# Reshaping a nanobody interface on a response regulator domain

The target is a response regulatory domain-containing protein from the Cyanobacteriota/Melainabacteria group. Domains of this family typically act as switches in bacterial signalling. The binder is a nanobody, numbered sequentially along the chain shown.

Target: MASILIIDDSAVQRVILRKILEKEGHDIIGDSSSGQDAIKLYKETKPDIVILDIVLYDANGIAILDELMNYDKQANVIMCSCTALRNVIAESIQLGAKGFMVKPVKSHLLLKTINKIMETNKSINESKNIS

Starting nanobody: QVQLVESGGGLVQAGGSLRLSCAASGRTDSLKYMGWFRQAPGKEREFVAAIRLGLDLTYYADSVKGRFTISRDNAKNTVYLQMNSLKPEDTAVYYCAAVADPLVDIERPSQYDYWGQGTQVTVSS

Predicted starting complex, target first:
């Protein structure tokens, strides 16, 4: 179970993502159409995972990713995009994204990515607690 | 408000090397990609190489991979194209290009906002 923040300016996409994720027991603790609200919502909701659209009506999702990673180096961001341009994917990973999904999002791949992130978070927390 | 000036073109024998430079001036701090395109007579302008400024990510056309290296001088807002093992097929006008939008297809000329005037590279047999 993960707490998830969705930032995507498509209401249809937000509904699709909510249905996929809630069916699997994840908690959507916030959603917004606004990239400019992303950092504020991140601070307020403290999600395990952010699903972030690259193209937003009011912002560039790559810039939001960079800002989130500068604010919280442990942030887990999955990027979501209509296109799979190799340079956009590479930049996202270099900036710290934990995954990249191409629309239409395949539920199997999204859920697998979330599970991998949550298993990694357990390992990190155990390492910090050992000392 | 960005100006690009290429230099370093010329005539070189096959198997030789040449280094192109592209100096950027103006409001360069917003640029995200700089790259090189080339155009042979009667052909479309084609992608050669690009660099993501600030992240040290480089991209090459398959036809030049392993022979050409794109690099940046951080202090001078200058991008270089080191061209080794040159072939007659590399003969073209080489253009420097730049764009501020990181959400572009870097291989498409239409995606770039700023262009240099081009420098001729001629590779003889």
């Amino acid at each position: 179970m993960a707490s998830i923040l969705i930032i995507d300016d498509s209401a249809v996409q937000r509904v699709i993502l909510r249905k996929i994720l809630e069916k699997e027991g994840h908690d959507i603790i916030g959603d917004s159409s606004s990239g400019q609200d992303a950092i504020k919502l991140y601070k307020e909701t403290k999600p395990d995972i952010v699903i972030l659209d690259i193209v937003l009506y009011d912002a560039n999702g790559i810039a939001i990713l960079d800002e989130l990673m500068n604010y919280d180096k442990q942030a887990n961001v999955i990027m979501c995009s209509c296109t799979a341009l190799r340079n956009v994917i590479a930049e996202s990973i270099q900036l710290g994204a934990k995954g990249f999904m191409v629309k239409p999002v395949k539920s199997h791949l999204l859920l697998k990515t979330i599970n991998k992130i949550m298993e990694t978070n357990k390992s990190i927390n155990e390492s910090k607690n050992i000392s | 408000q960005v100006q690009l000036v290429e230099s370093g073109g010329g005539l070189v024998q096959a198997g030789g090397s040449l280094r192109l430079s592209c100096a950027a001036s103006g409001r360069t701090d917003s640029l995200k990609y700089m790259g090189w395109f080339r155009q042979a007579p009667g052909k479309e302008r084609e992608f050669v190489a690009a660099i993501r400024l600030g992240l040290d990510l480089t991209y090459y056309a398959d036809s030049v991979k392993g022979r050409f290296t794109i690099s940046r001088d951080n202090a001078k807002n200058t991008v270089y194209l080191q061209m080794n093992s040159l072939k007659p097929e590399d003969t073209a006008v080489y253009y420097c290009a730049a764009v501020a939008d990181p959400l572009v297809d870097i291989e498409r000329p239409s995606q770039y906002d700023y262009w240099g005037q081009g420098t001729q590279v001629t590779v003889s047999s």

Every structure here is computed, and the changes in binding are a model's predictions, not laboratory observations. Each design alters the reference, meaning the best design so far.

## The starting site

The nanobody sits on a target helix that presents Arg86, Asn87, Glu91, Gln94 and Leu95, with hydrophobic Ile54 and Leu85 nearby. From CDR1, the binder's Tyr33 hydrogen-bonds to the target's Asn87 and Glu91. From CDR2, Arg52 forms a salt bridge with the target's Glu91, while Leu55, Leu57 and Tyr59 lie along the helix. CDR3 covers the hydrophobic edge, and its Glu107 pairs with the target's Arg86.

## CDR2 and the start of CDR3

The first design combines Leu57Trp and Tyr59Leu in CDR2. The affinity of this variant, set against the reference, is predicted to come out behind, so the starting nanobody stays the reference. Leu57 rests on the target's Glu91 and Gln94, and Tyr59 on its Asn87. The model finds no reliable placement for the variant, so its new contacts cannot be read. Losing the aromatic ring at 59 may hurt, but the two substitutions are not separated.

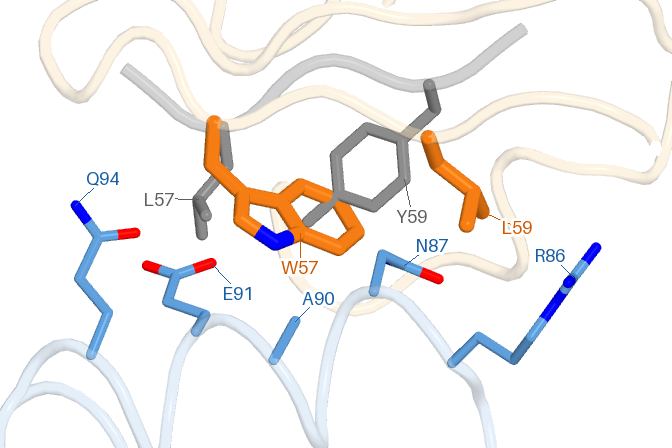
Leu57Trp and Tyr59Leu near the target's Arg86, Asn87, Ala90, Glu91 and Gln94, with old side chains gray, new ones orange and target residues blue. Only one of the repeated predictions is pictured each time, with dashes for its possible hydrogen bonds; the text follows the consensus of the predictions, so the two can differ.

The next design pairs Leu57Trp with Pro102Tyr, in CDR3. Against the target, this variant is predicted to perform far better than the reference, and it becomes the new one. Trp57 keeps the target's Glu91 and Gln94 and adds Ala90. Pro102 makes only marginal contact, whereas Tyr102 packs against the target's Ile62, Ala63, Asp66, Glu91 and Leu95, hydrogen-bonds to Asp66, and forms a backbone hydrogen bond to Asn60. The binder also shifts: Tyr33 gives up the target's Asn87 but keeps Glu91, Leu55 leaves Glu91, and Tyr59 reaches Arg86. Two large aromatic side chains probably cover more of the surface, though their shares of the gain are unknown.

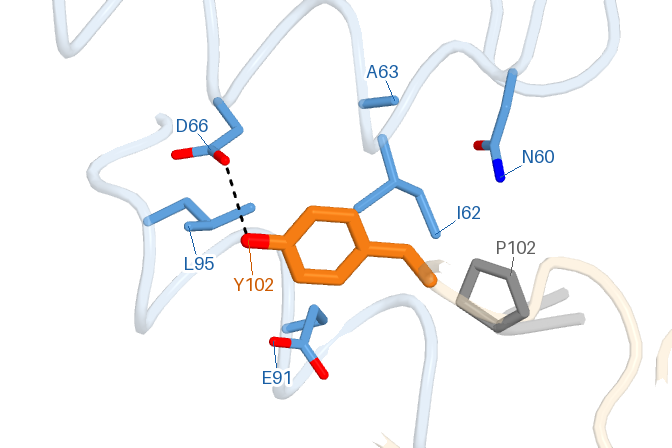
Pro102Tyr beside the target's Asn60, Ile62, Ala63, Asp66, Glu91 and Leu95.

Trp57Ile and Thr58Trp come next, side by side in CDR2. With both introduced, the predicted affinity of the binder for the target falls, and the reference stands. Ile57 touches the same target residues as Trp57: Ala90, Glu91 and Gln94. Thr58 only grazes the target's Arg86, and Trp58 finds no lasting partner. Elsewhere, Tyr102 loses the target's Glu91 and Leu95, while Tyr59 gains a hydrogen bond to Glu91. Isoleucine's smaller surface may contribute, but the bulky Trp58 could equally be responsible.

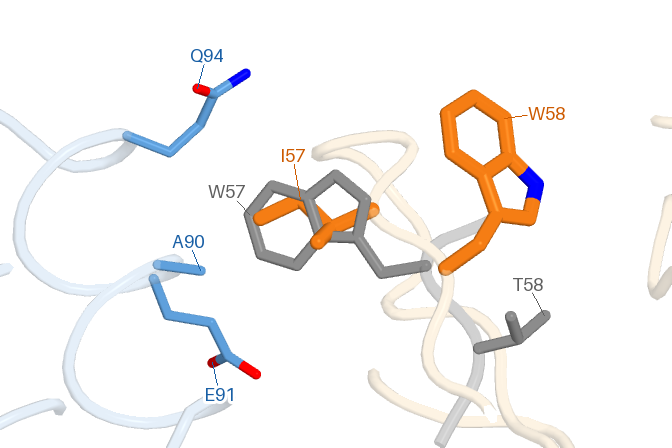
Trp57Ile and Thr58Trp near the target's Ala90, Glu91 and Gln94.

## The middle of CDR3

Asp105Phe and Ile106Met alter neighbouring CDR3 positions. When they are introduced, the complex with the target is modelled as tighter, and this design becomes the reference. Asp105 meets only the target's Leu85; Phe105 packs on both Leu85 and Val55. Met106 stays against the target's Asn87, as Ile106 did, and Val104 gains a backbone hydrogen bond to Asn87. A hydrophobic ring plausibly suits Val55 and Leu85 better than a charged side chain does, although Met106 may also help.

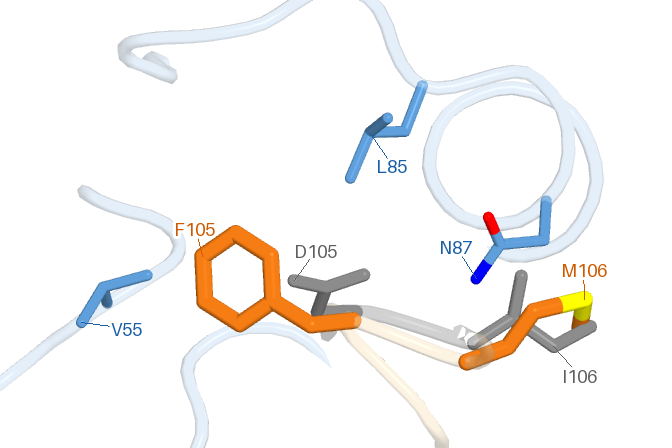
Asp105Phe and Ile106Met near the target's Val55, Leu85 and Asn87.

Tyr102His and Phe105Pro are tested together. The affinity of this variant, set against the reference, is predicted to come out far behind, and the reference is kept. Tyr102 spans the target's Asn60 to Leu95, and Phe105 covers its Val55 and Leu85. The variant has no dependable modelled position. Histidine is smaller and more polar than tyrosine, and proline lacks phenylalanine's ring, so both changes could cost packing.

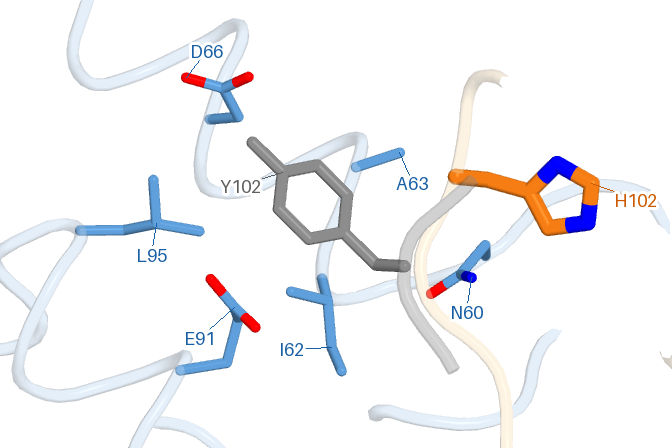
Tyr102His laid onto the earlier design's pose, near the target's Asn60, Ile62, Ala63, Asp66, Glu91 and Leu95.

## Arg52 and Leu103

Arg52Lys in CDR2 accompanies Leu103Tyr in CDR3. Against the target, this variant is predicted to perform far worse than the reference, which remains in place. Arg52 holds the salt bridge to the target's Glu91, and Leu103 makes a backbone hydrogen bond to Asn87. How the variant sits is unresolved. Lysine keeps the positive charge, so the bulkier Tyr103 is one possible culprit, but the pairing leaves this open.

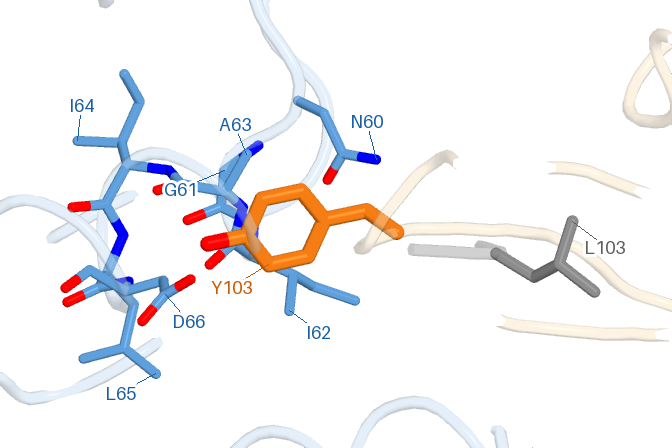
Leu103Tyr laid onto the earlier design's pose, near target residues Asn60 to Asp66.

Arg52Glu and Leu103Val revisit the same two positions. With them introduced, the predicted affinity of the binder for the target falls sharply, and the reference is unchanged. The same salt bridge and backbone hydrogen bond are at stake, and again no trustworthy pose emerges. Glu52 would bring negative charge towards the target's negatively charged Glu91, so repulsion is a likely contributor. The effect of Val103 is not isolated.

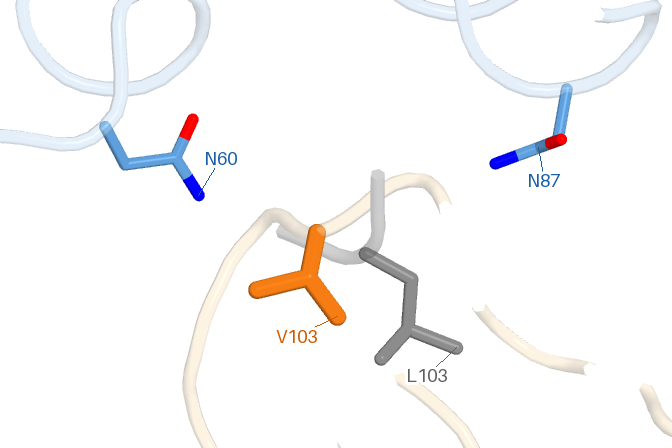
Leu103Val laid onto the earlier design's pose, near the target's Asn60 and Asn87.

## Leu55 and Tyr102

Leu55Val in CDR2 is joined by Tyr102Gly in CDR3. When both are introduced, the complex with the target is modelled as far weaker, and the reference carries on. Leu55 packs on the target's Gln94, while Tyr102 has its broad contacts around Ile62 and Asp66. The variant's own contacts are undefined. Glycine has no side chain with which to replace tyrosine's packing, a probable reason for much of the loss.

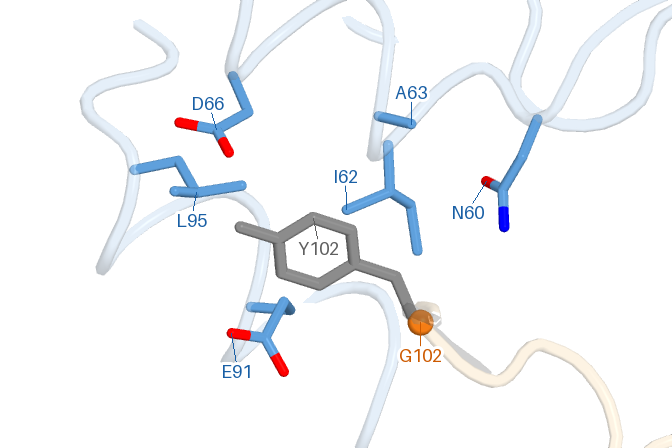
Tyr102Gly laid onto the earlier design's pose, near the target's Asn60, Ile62, Ala63, Asp66, Glu91 and Leu95.

Leu55Thr and Tyr102Ser offer small polar replacements. The affinity of this variant, set against the reference, is predicted to come out far behind, so it is not carried forward. The contacts at risk are the same: the target's Gln94 for residue 55, and the stretch from Asn60 to Leu95 for residue 102. The model gives no settled arrangement. Serine retains a hydroxyl but not the aromatic ring, which suggests that polarity alone cannot replace Tyr102.

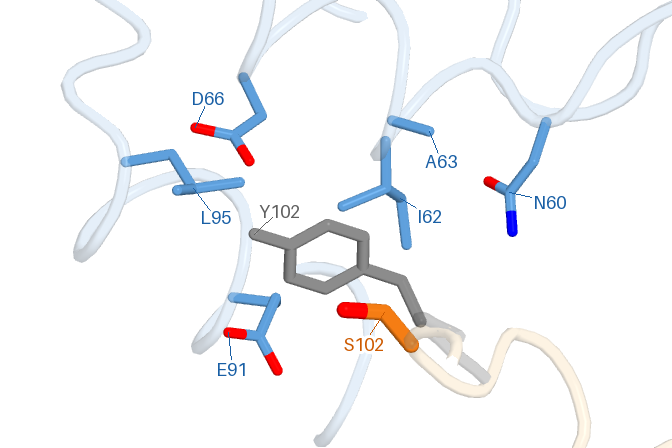
Tyr102Ser laid onto the earlier design's pose, near the target's Asn60, Ile62, Ala63, Asp66, Glu91 and Leu95.

## Tyr102 and Phe105

Tyr102Phe and Phe105His alter two aromatic positions. Against the target, this variant is predicted to perform worse than the reference, which is retained. Phe102 keeps all of Tyr102's packing and its backbone hydrogen bond to the target's Asn60, but loses the hydrogen bond to Asp66. His105 has only a faint contact with the target's Leu85 and none with Val55. The missing hydroxyl and the more polar ring may both matter.

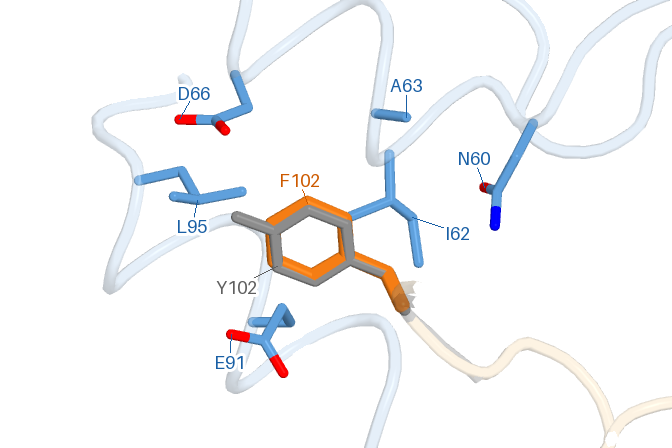
Tyr102Phe near the target's Asn60, Ile62, Ala63, Asp66, Glu91 and Leu95.

Tyr102Pro and Phe105Asp restore the starting residues at both positions. With them introduced, the predicted affinity of the binder for the target falls sharply, and the reference holds. Tyr102's contacts with the target's Ile62, Ala63 and Asp66 are at stake, as are Phe105's with Val55 and Leu85. No firm pose is available. Removing two aromatic rings probably sacrifices hydrophobic packing.

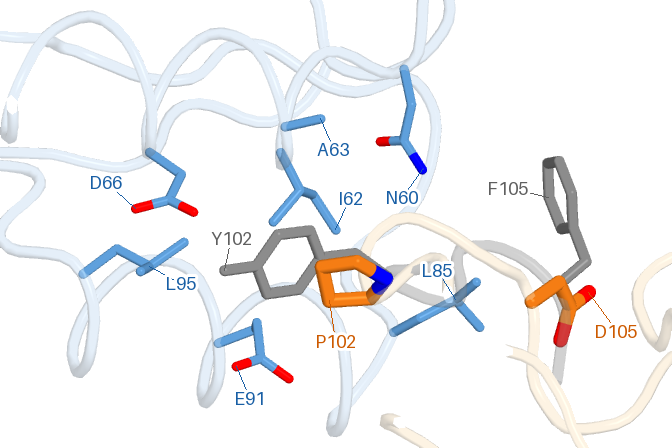
Tyr102Pro and Phe105Asp laid onto the earlier design's pose, near the target's Asn60, Ile62, Ala63, Asp66, Leu85, Glu91 and Leu95.

## Trp57, Leu103 and CDR1

Trp57His is combined with Leu103Gln. When they are introduced, the complex with the target is modelled as far weaker, and the reference stays. Trp57 covers the target's Ala90, Glu91 and Gln94; Leu103 supplies the backbone hydrogen bond to Asn87. The variant's placement is too uncertain to interpret. Histidine is smaller than tryptophan and may cover less of the helix, but Gln103 could share the blame.

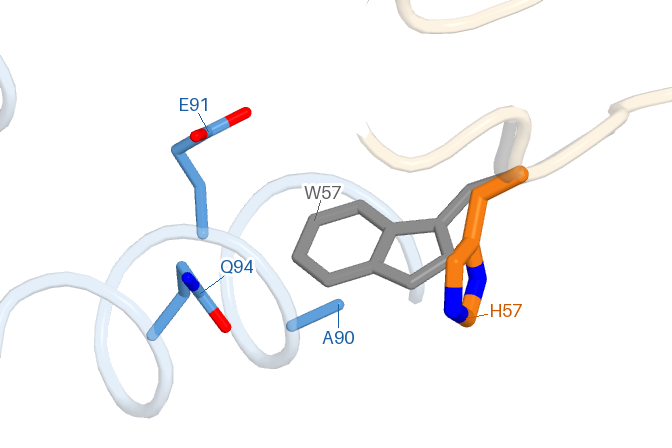
Trp57His laid onto the earlier design's pose, near the target's Ala90, Glu91 and Gln94.

Tyr33Arg in CDR1 is paired with Thr58Ser in CDR2. The affinity of this variant, set against the reference, is predicted to come out far behind, and the reference persists. Tyr33 hydrogen-bonds to the target's Glu91, and Thr58 makes a backbone hydrogen bond to Arg86. No confident set of new contacts is available. Arginine's charge could in principle suit Glu91, so the known contacts do not explain the large loss.

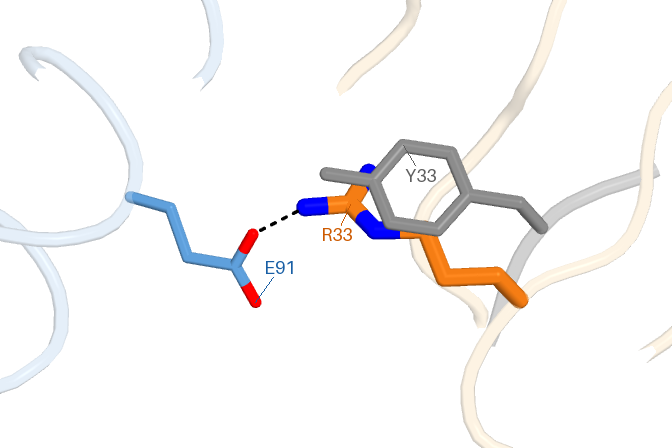
Tyr33Arg near the target's Glu91.

## Val104 and the end of CDR3

Val104Ile and Tyr112Trp fall in CDR3. Against the target, this variant is predicted to perform better than the reference and takes its place. Val104 packs on the target's Ile54; Ile104 adds Val55 and Asn60 while keeping the backbone hydrogen bond to Asn87. Residue 112 has no steady target contact before or after. Isoleucine's extra bulk probably improves hydrophobic packing, though an indirect effect of Trp112 remains possible.

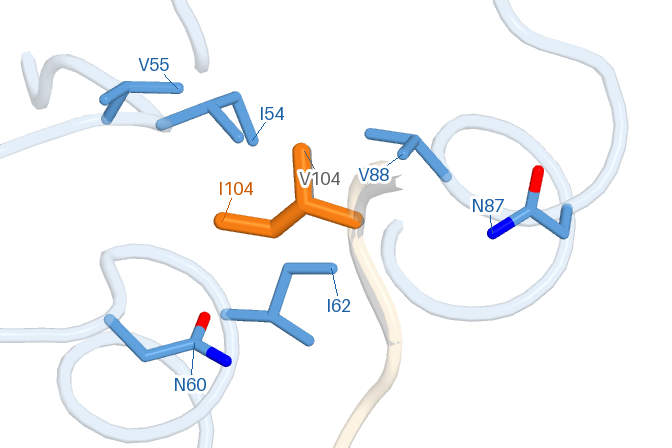
Val104Ile near the target's Ile54, Val55, Asn60, Ile62, Asn87 and Val88.

Leu103Val and Ile104Leu adjust adjacent side chains. With them introduced, the predicted affinity of the binder for the target falls, and the reference remains. Val103 preserves the backbone hydrogen bond to the target's Asn87. Leu104 keeps Ile54, Val55 and Asn60 and adds Ile62, but loses its own backbone hydrogen bond to Asn87. That lost bond may outweigh the added packing, although Val103 could also contribute.

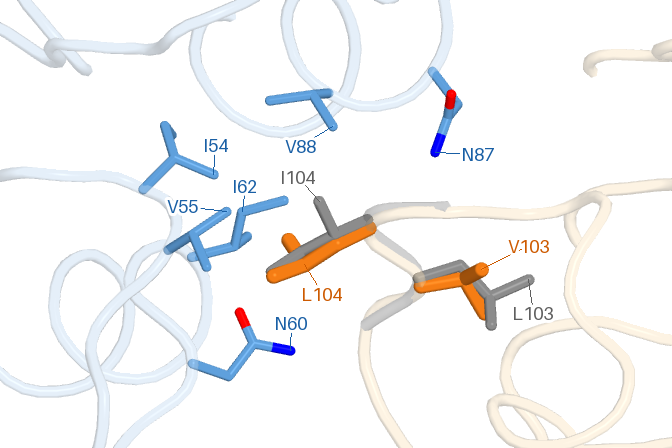
Leu103Val and Ile104Leu near the target's Ile54, Val55, Asn60, Ile62, Asn87 and Val88.

## CDR2 beside the CDR3 core

Trp57Tyr and Tyr59Phe exchange aromatic residues within CDR2. When they are introduced, the complex with the target is modelled as far weaker, so the reference is kept. Tyr57 retains the target's Ala90 but loses Glu91 and Gln94. Phe59 still packs on Arg86 and Asn87. Tyrosine's smaller ring may not cover what tryptophan does, though the loss of Tyr59's hydroxyl is not ruled out.

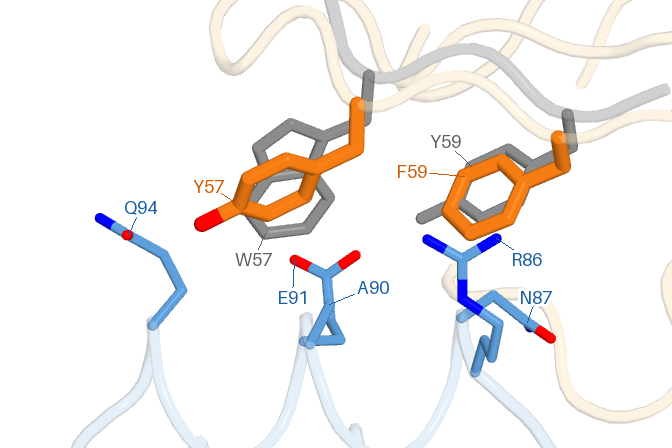
Trp57Tyr and Tyr59Phe near the target's Arg86, Asn87, Ala90, Glu91 and Gln94.

Trp57Leu and Ile104Val reduce side-chain size in both loops. The affinity of this variant, set against the reference, is predicted to come out far behind, and the reference survives. Leu57 has only slight contact with the target's Ala90. Val104 keeps Ile54 and the backbone hydrogen bond to Asn87 but loses Val55 and Asn60. Less hydrophobic surface in both places is a reasonable explanation.

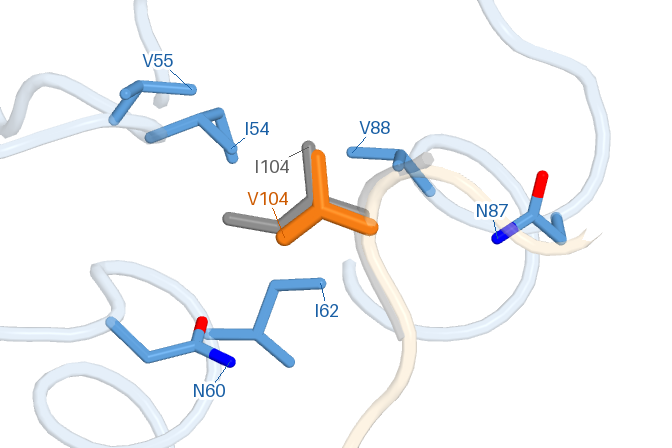
Ile104Val near the target's Ile54, Val55, Asn60, Ile62, Asn87 and Val88.

## The best design

The overall best is the design that introduces Val104Ile and Tyr112Trp, building on Trp57, Tyr102, Phe105 and Met106. It is predicted to bind far better than the starting nanobody.

Best nanobody: QVQLVESGGGLVQAGGSLRLSCAASGRTDSLKYMGWFRQAPGKEREFVAAIRLGLDWTYYADSVKGRFTISRDNAKNTVYLQMNSLKPEDTAVYYCAAVADYLIFMERPSQWDYWGQGTQVTVSS

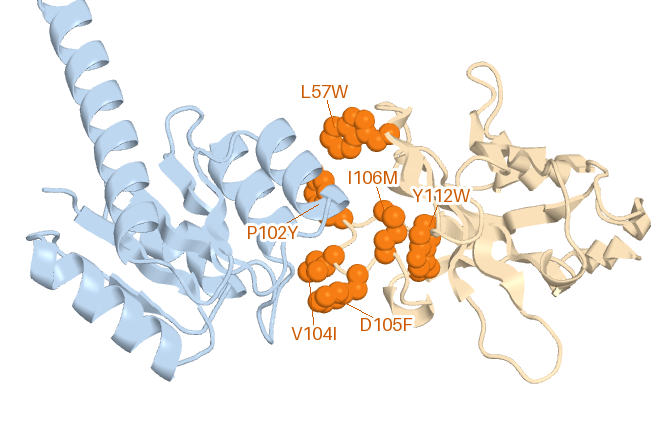
The whole final complex, with the target pale blue, the binder pale orange and the side chains that differ from the start shown as orange spheres.

## What this target wants from a binder

The predictions favor a large aromatic at each end of the contact. At binder position 57, tryptophan covers the target's Ala90, Glu91 and Gln94; isoleucine, histidine, tyrosine and leucine all appear in weaker designs. At 102, tyrosine joins broad packing to a hydrogen bond with the target's Asp66. Designs with glycine, serine, proline or histidine there fall far behind, while the one with phenylalanine loses less.

Between them, the hydrophobic patch favors phenylalanine at 105, facing the target's Val55 and Leu85, and isoleucine at 104, which combines packing with a backbone hydrogen bond to Asn87. Leucine at 103 is the safest choice, since every replacement accompanies a loss. Arginine at 52 suits the target's Glu91, and tyrosine at 33 also bonds to it.

The predictions advise against negative charge facing Glu91, small side chains at 102, and polar or charged ones at 105. Because substitutions came in pairs, these preferences are better supported as a pattern than as the effect of any single residue.